How does an antibody grip a small protein whose surface mixes greasy and polar side chains on short strands, next to loops rich in acids and tyrosines? That is the problem posed by Evasin-4, a chemokine-binding protein from the tick Rhipicephalus sanguineus.

The target sequence: EVPQMTSSSAPDLEEEDDYTAYAPLTCYFTNSTLGLLAPPNCSVLCNSTTTWFNETSPNNASCLLTVDFLTQDAILQENQPYNCSVGHCDNGTCAGPPRHAQCW

The starting antibody Fv: VH: QVQLVQSGAEVKKPGSSVKVSCKASGGDFELSVISWVRQAPGQGLEYLGEVIVVFDRKNYNKKFKGRVTITADKSTSTAYMELSSLRSEDTAVYYCARQDINVPGGPENGDYWGQGTMVTVSS VL: DVVMTQSPLSLPVTLGQPASISCRSSQSLENSKGNNYLNWFQQRPGQSPRRLIYKASNRDSGVPDRFSGSGSGTDFTLKISRVEAEDVGVYYCMQDLKYSATFGQGTKLEIK

Co-folded model of the target and the binder:
């Protein structure tokens, strides 16, 4: 159990230089028919001008709950839409009840 | 096309607060990074802060620490900037600007600006 | 804060002639991957700013190809190959490598 001791995430004091205003910020959400989905652990990988980092999605944000068995082949092919279950973030964990969507 | 429309001009007294709105249309507001930049009469541009809507993450220029609050309301696709404890030096045009975060497989990125809101602080 | 210094501050130019604007930063704007986080903005009279160039040399969508950016580290240049009447306005460089973003003081381009 290593505590998450980042200067920017856990205590939101000030003094954060992790982001820049107009620099491109790339974040690795899953696209879906219900909007952007955070990963099952509600921790989204992002890249900024200087660093890679993980950003915690707020409570109630949409997230990827499960991927059904048939979708494993589509994920391996990467460019095909697949069935997915959508939950909501609850203190860093994606929780139900599930809603069904198409993901890509 | 993405458009940003700001609230109208305001005249304020020193010590009061102002809240400027920035309503977005077009695009996916959740992807937005809404920044606030001001320009005093005859002067250059000064960055105030931003909100990254999908994370509800706010970043502020330290020069304005404690006086600037930036928020976003996803239900109305509107961002707000509130500046408190106003001084005559805060007289400026306040702009909102939008850049989207990049999501692989997502929509194309752009740079969009509101029309500006003149805030005049005078006694 | 990273200080951005532009020169010249005033740039009268003849229509059809080239124009060049310099921007110097107090710190390198290059990240570990070699990208330079320097942007150029145009503000036409009475209008909001508009980004022309990002990451030192990349032209934004819809920006005419007569605009180009170059430079690295601490020294950057915006060039207009042939100035047109619509190019009148103030040009700002801005760094977005280190928070908070900071702008140069502006260069006013005028047709003489």
């Amino acid at each position: 159990e290593v505590p998450q001791m980042t200067s920017s995430s856990a205590p939101d004091l000030e003094e954060e230089d992790d982001y820049t205003a107009y620099a491109p910020l790339t974040c690795y959400f899953t696209n879906s028919t219900l909007g952007l989905l955070a990963p099952p652990n509600c921790s989204v990988l992002c890249n900024s001008t200087t660093t890679w980092f993980n950003e915690t999605s707020p409570n109630n944000a949409s997230c990827l709950l499960t991927v059904d068995f048939l979708t494993q082949d589509a994920i391996l092919q990467e460019n095909q839409p697949y069935n997915c279950s959508v939950g909501h973030c609850d203190n860093g964990t994606c929780a139900g009840p599930p809603r069904h969507a198409q993901c890509w | 096309q993405v458009q940003l429309v700001q609230s109208g001009a305001e005249v304020k007294k020193p010590g009061s607060s102002v809240k400027v709105s920035c309503k977005a249309s077009g695009g996916d507001f959740e992807l937005s990074v809404i920044s606030w930049v001001r320009q005093a009469p005859g002067q250059g541009l000064e960055y105030l802060g931003e909100v990254i809507v999908v994370f509800d993450r706010k970043n502020y220029n330290k020069k304005f620490k404690g006086r600037v609050t930036i928020t976003a309301d996803k239900s109305t696709s509107t961002a707000y900037m509130e500046l408190s404890s106003l001084r005559s030096e805060d007289t400026a045009v306040y702009y909102c600007a939008r850049q989207d975060i990049n999501v692989p497989g997502g929509p194309e990125n752009g740079d969009y600006w509101g029309q500006g809101t003149m805030v005049t602080v005078s006694s | 804060d990273v200080v951005m210094t532009q020169s010249p501050l005033s740039l009268p130019v003849t229509l059809g002639q080239p124009a060049s604007i310099s921007c110097r930063s107090s710190q390198s704007l290059e990240n570990s991957k070699g990208n330079n986080y320097l942007n150029w903005f145009q503000q036409r009279p009475g209008q909001s700013p508009r980004r022309l160039i990002y990451k030192a040399s990349n032209r934004d969508s819809g920006v005419p190809d007569r605009f180009s950016g170059s430079g690295s580290g601490t020294d950057f240049t915006l060039k207009i190959s042939r100035v047109e009447a619509e190019d009148v306005g103030v040009y700002y460089c801005m760094q977005d490598l280190k928070y908070s973003a900071t702008f140069g003081q502006g260069t006013k381009l005028e047709i003489k």

Binder residues carry H: for the heavy chain or L: for the light, and target residues have no prefix. Numbering is sequential along each chain. Each variant is compared with the parent, the best design up to that point. All structures and shifts in binding are computed, and none has been checked by experiment.

What does H:Leu31Tyr + H:Phe55Asn do in CDR-H1 and CDR-H2? Predicted affinity stays about the same. H:Tyr31 meets Phe29 where leucine met Leu36. H:Phe55 lay against Cys27, Phe29, Val44, Cys46 and Glu55, whereas the small, polar asparagine rests on Phe53. The binder shifts and forms contacts elsewhere, which may offset the loss.

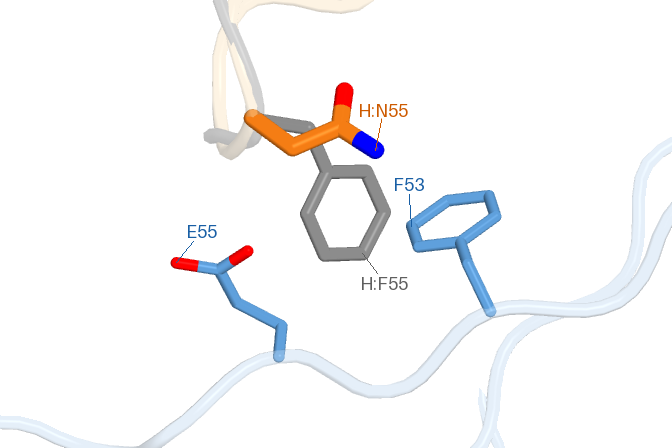
H:Phe55Asn near Phe53 and Glu55, with the old binder laid onto the new pose, the old side chain gray, the new one orange and target residues blue. These views use one predicted model apiece and draw its polar contacts as dashes; the text goes by what most predictions agree on, which may be fewer bonds.

Does H:Asp111Leu + L:Tyr99Asp, which removes an acid from CDR-H3 and adds one to CDR-L3, matter? It ranks level with the parent. H:Leu111 grazes Tyr22, and L:Asp99 makes a backbone hydrogen bond with Ala21, which the tyrosine only brushed. In the altered pose, however, CDR-H3 loses hydrogen bonds to Thr26 and Asn31.

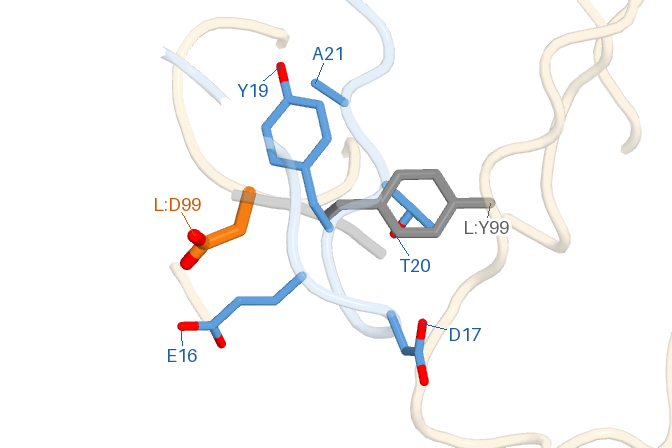
L:Tyr99Asp beside Asp17, Tyr19 and Ala21.

How about H:Leu31Phe + H:Asp111Leu? This pair is predicted to boost binding and becomes the parent. H:Phe31 keeps the contact with Leu36 and also reaches Phe29. H:Leu111 settles against Tyr22, where the aspartate had no steady partner. Both mutations bring nonpolar surface to an aromatic ring, a plausible source of the gain, but neither is tested alone, so the credit stays with the pair.

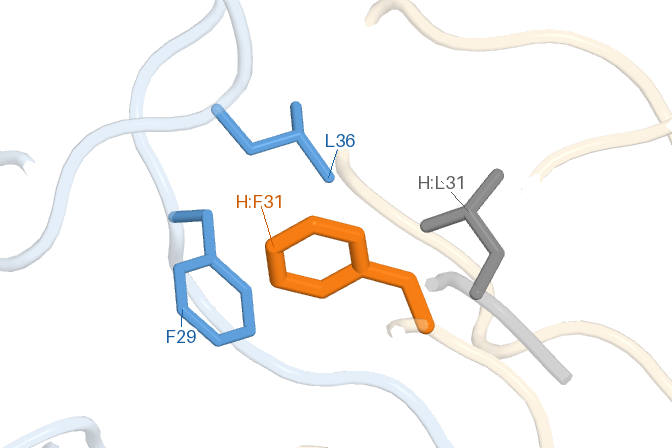
H:Leu31Phe with Phe29 and Leu36.

What follows from H:Pro104Val in CDR-H3? Predicted affinity falls. The proline sits against Thr26 and Tyr28 while its backbone hydrogen-bonds to Asn31. Valine only skims Cys27, Tyr28 and Asn31, and the pose moves. Proline's ring restricts the backbone, so it probably holds the loop in a shape that fits here.

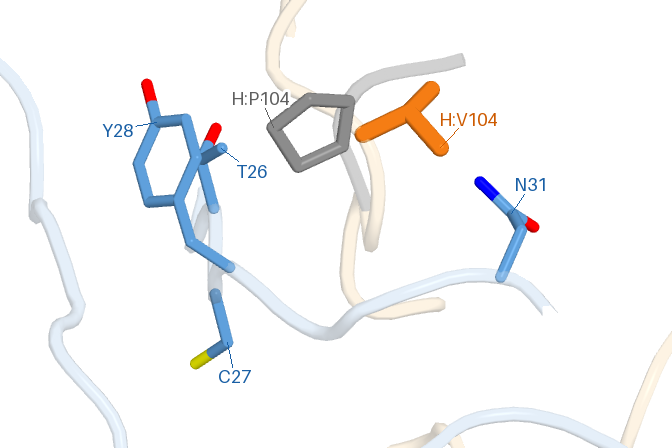
H:Pro104Val among Thr26, Cys27, Tyr28 and Asn31.

How does H:Ile101Trp + H:Gly106His fare in the same loop? The predicted effect is neutral. Tryptophan retains the isoleucine's contacts with Leu25 and Cys27 and adds Phe29, while histidine loses the glycine's faint touch on Asn31. The binder repositions, trading contacts elsewhere, so a wider reach need not mean a net gain.

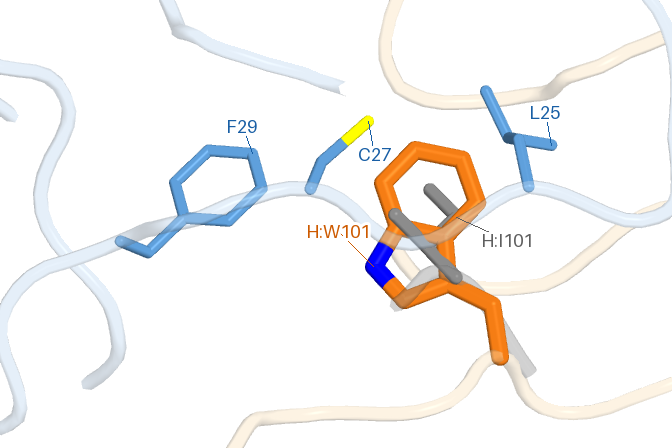
H:Ile101Trp with Leu25, Cys27 and Phe29.

And a ring introduced by H:Val103Tyr? The ranking hardly moves. Valine touches Phe29 and Leu36, whereas tyrosine touches Asn31 and Leu36, so the larger side chain seems simply to exchange one neighbor for another.

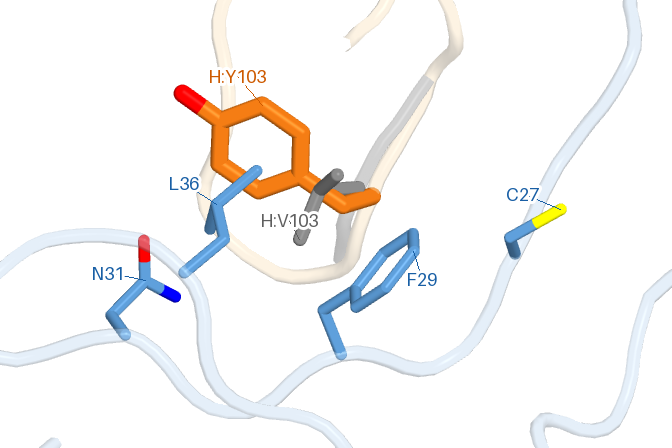
H:Val103Tyr near Phe29, Asn31 and Leu36.

On the light chain, what comes of L:Asn31Leu + L:Leu97His? Predicted binding is essentially unchanged. Both old side chains lay at the fringe of Thr49. Both new ones lean on Thr50, and L:His97 adds a backbone hydrogen bond to it. Meanwhile H:Leu111 parts from Tyr22, among other losses that may cancel the local gains.

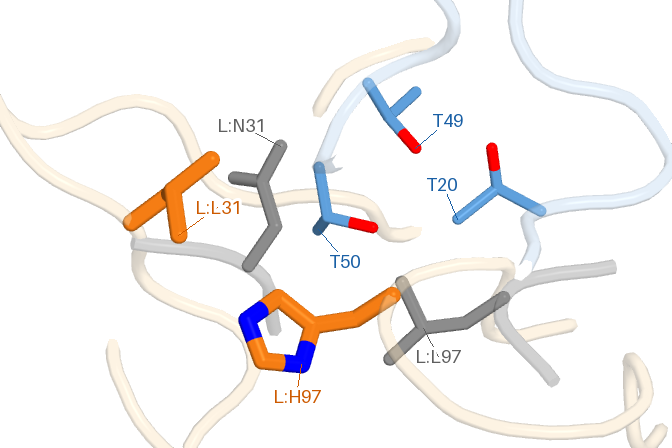
L:Asn31Leu + L:Leu97His with Thr20, Thr49 and Thr50.

What if H:Glu50Trp + H:Arg57His replaces two charged CDR-H2 residues with rings? The variant comes out even in the prediction. Tryptophan stays against Tyr19 and Ala21 but lacks the glutamate's hydrogen bond to Tyr19. Histidine exchanges the arginine's salt bridge with Glu55 for hydrogen bonds to Glu55 and Tyr19. In the shifted pose, one polar arrangement apparently substitutes for another.

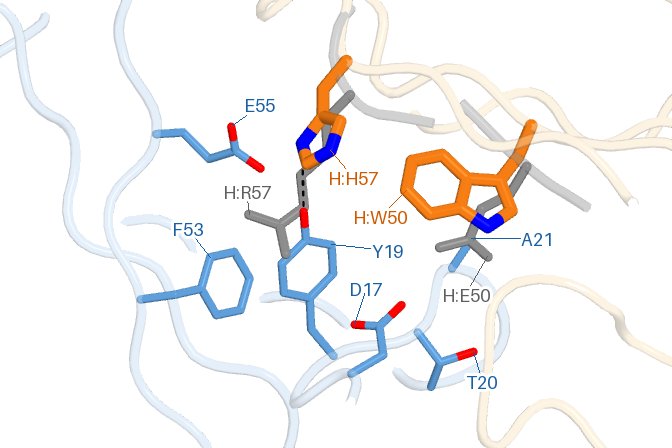
H:Glu50Trp + H:Arg57His around Tyr19, Ala21, Phe53 and Glu55.

Where does H:Glu50Leu + L:Leu97Arg land? It ranks alongside the parent. H:Leu50 keeps Ala21 but gives up Tyr19, and the pose changes. L:Arg97 approaches the acidic Glu15, Glu16 and Asp18 instead of the threonines the leucine brushed. The charges are complementary, but the contact is glancing and no salt bridge appears.

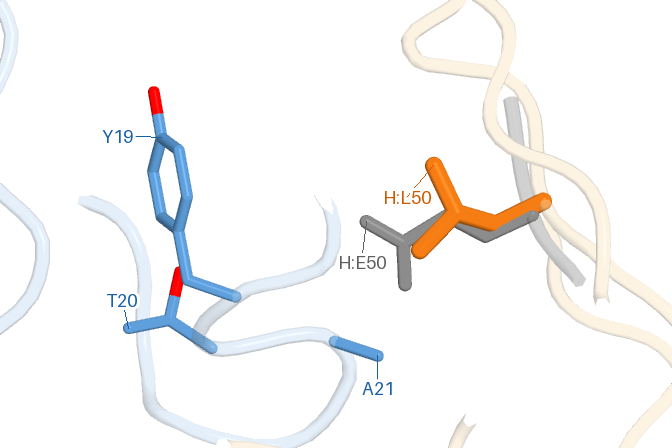
H:Glu50Leu next to Tyr19, Thr20 and Ala21.

Does H:Ile52Phe + H:Asn102Lys tip the balance? Predicted affinity holds steady. Isoleucine contacts Tyr19 and Leu25, but the bulkier phenylalanine scarcely reaches Leu25 as the binder moves. Lysine preserves the asparagine's contact with Thr26 and its hydrogen bonds to Leu25 and Cys27. These bonds join backbone to backbone, so they can survive a change of side chain.

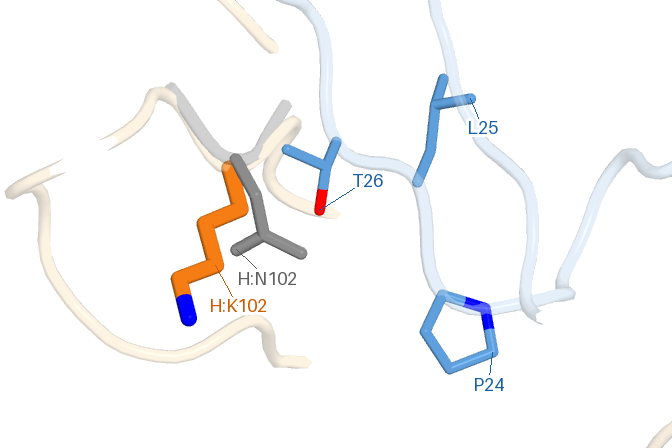
H:Asn102Lys along Pro24, Leu25 and Thr26.

What happens with H:Val54Tyr in CDR-H2? It comes out ahead in the prediction and is carried forward. Valine reaches only Phe29. Tyrosine keeps that contact, extends to Ser57, Pro58 and Ala61, and hydrogen-bonds to Ser57. A ring tipped with a hydroxyl seems well suited to this partly greasy, partly polar patch, even though H:Phe55 loses touch with Phe29.

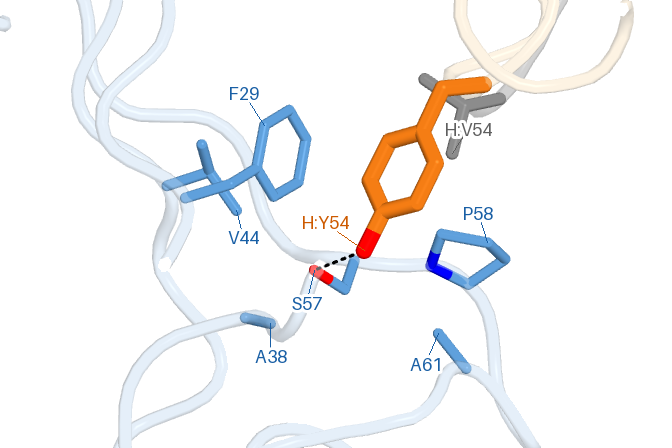
H:Val54Tyr with Phe29, Ser57, Pro58 and Ala61.

How does L:Tyr99Asp behave alone on this new parent? It makes no clear predicted difference. The tyrosine hovers at the edge of Asp17 and Asp18, and its replacement puts a negative charge near both. Like charges repel, but new heavy-chain contacts with Tyr19, Ala21 and Tyr22 may compensate.

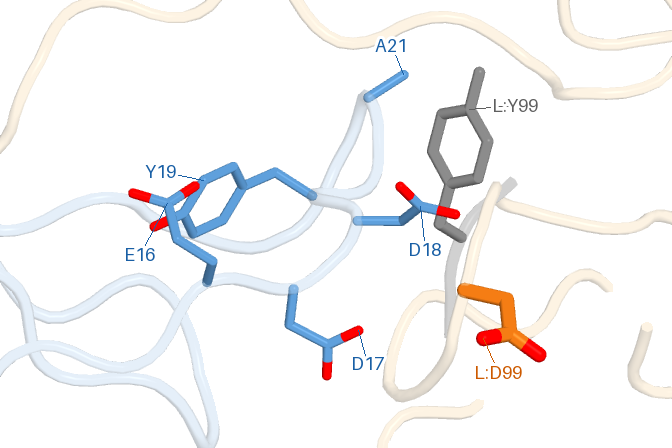
L:Tyr99Asp near Glu16, Asp17, Asp18 and Tyr19.

What about shrinking a CDR-L1 side chain with L:Tyr37Asn? The variant and the parent rank about equally. Asparagine touches Thr49 just as tyrosine does, which suggests that this contact needs no aromatic ring.

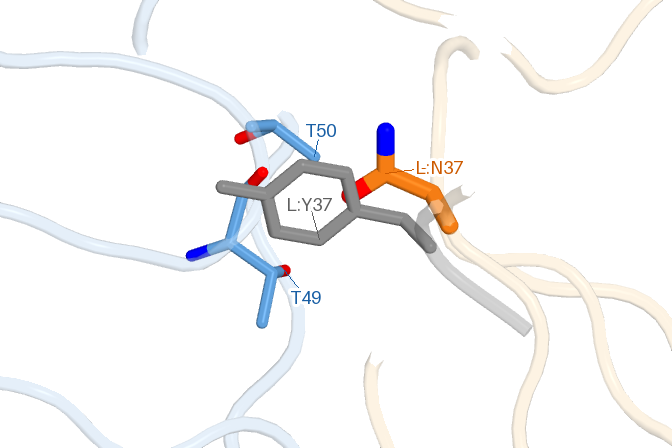
L:Tyr37Asn by Thr49 and Thr50, with the old binder laid onto the new pose.

Back in CDR-H3, what is the effect of H:Asn102Trp? Predicted affinity neither rises nor falls appreciably. The backbone bonds to Leu25 and Cys27 persist, as does the contact with Thr26, and the large ring finds no further partner.

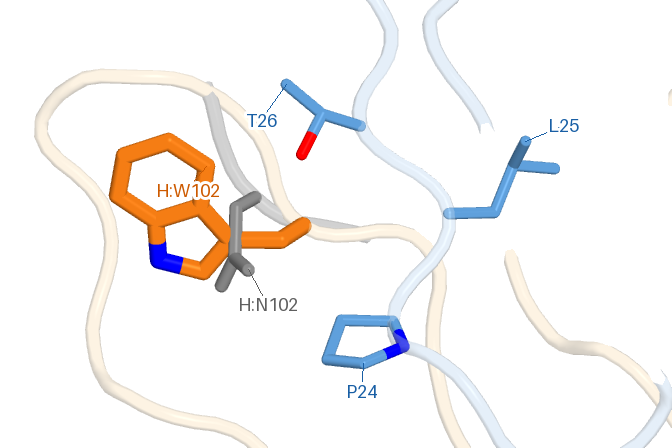
H:Asn102Trp along Pro24, Leu25 and Thr26.

And H:Asn102Leu at the same position? The predicted effect is positive, and the mutation joins the parent. Leucine has the same partners as asparagine and tryptophan, so those contacts do not explain the result. A medium-sized nonpolar side chain may fit Thr26 more snugly than a polar amide or a bulky ring. New contacts from H:Val33 to Ala23 and from H:Glu50 to Tyr22 and Ala23 could also contribute.

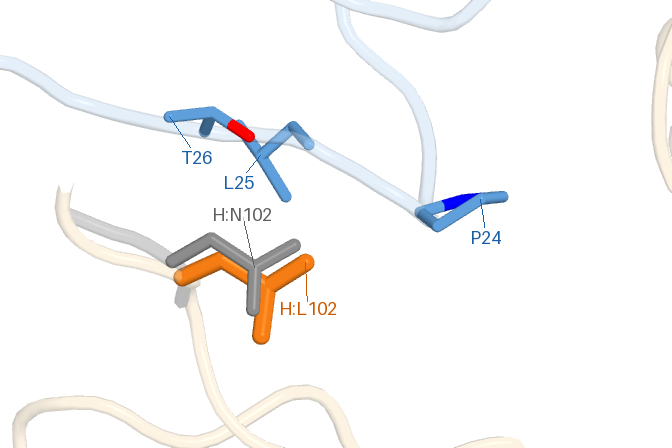
H:Asn102Leu along Pro24, Leu25 and Thr26.

What does H:Ile52Val + L:Asp96Pro bring? It is predicted to diminish binding. Isoleucine rests on Tyr22 and Leu25, while the shorter valine only grazes Leu25. L:Pro96 meets Thr20 where the aspartate met Pro24, and the pose shifts, breaking heavy-chain contacts with Ala23. Lost nonpolar contact or a stiffened CDR-L3 could be responsible, and this variant cannot separate them.

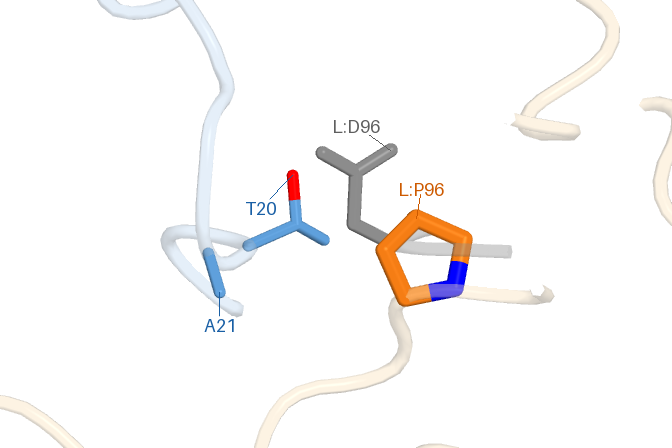
L:Asp96Pro near Thr20 and Ala21, with the old binder laid onto the new pose.

The best design overall carries H:Leu31Phe + H:Val54Tyr + H:Asn102Leu + H:Asp111Leu. It ranks far better than the start in the prediction, and its interface is modelled with confidence.

Its sequence: VH: QVQLVQSGAEVKKPGSSVKVSCKASGGDFEFSVISWVRQAPGQGLEYLGEVIVYFDRKNYNKKFKGRVTITADKSTSTAYMELSSLRSEDTAVYYCARQDILVPGGPENGLYWGQGTMVTVSS VL: DVVMTQSPLSLPVTLGQPASISCRSSQSLENSKGNNYLNWFQQRPGQSPRRLIYKASNRDSGVPDRFSGSGSGTDFTLKISRVEAEDVGVYYCMQDLKYSATFGQGTKLEIK

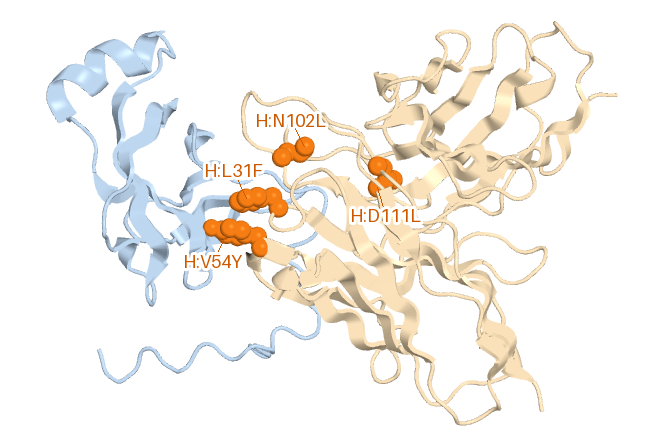
The whole final complex, with the target pale blue, the binder pale orange and the side chains that differ from the start as orange spheres.

What, then, does Evasin-4 want from a binder? The predictions favor an interface carried mainly by the heavy chain. CDR-H3 pairs its backbone with Leu25 and Cys27 at H:102, where leucine does best of the side chains tried, flanked by nonpolar H:Ile101 and H:Val103 and a proline at H:104. Around Phe29 they favor aromatics: tyrosine at H:54, reaching Ser57, and phenylalanine at H:31, the latter supported only together with leucine at H:111. H:Phe55 covers Cys27, Val44 and Cys46, and H:Arg57 pairs with Glu55, though each can be replaced within a double mutation at no clear predicted cost.

The light chain supplies contacts around Tyr19, Pro24 and Thr49, but none of its variants improves the ranking, including those that place charges near the acidic loop. Extra bulk is not enough either, as the large rings tried in CDR-H3 show. The predictions argue against replacing H:Pro104 with valine, and against shortening H:Ile52 while putting proline at L:96.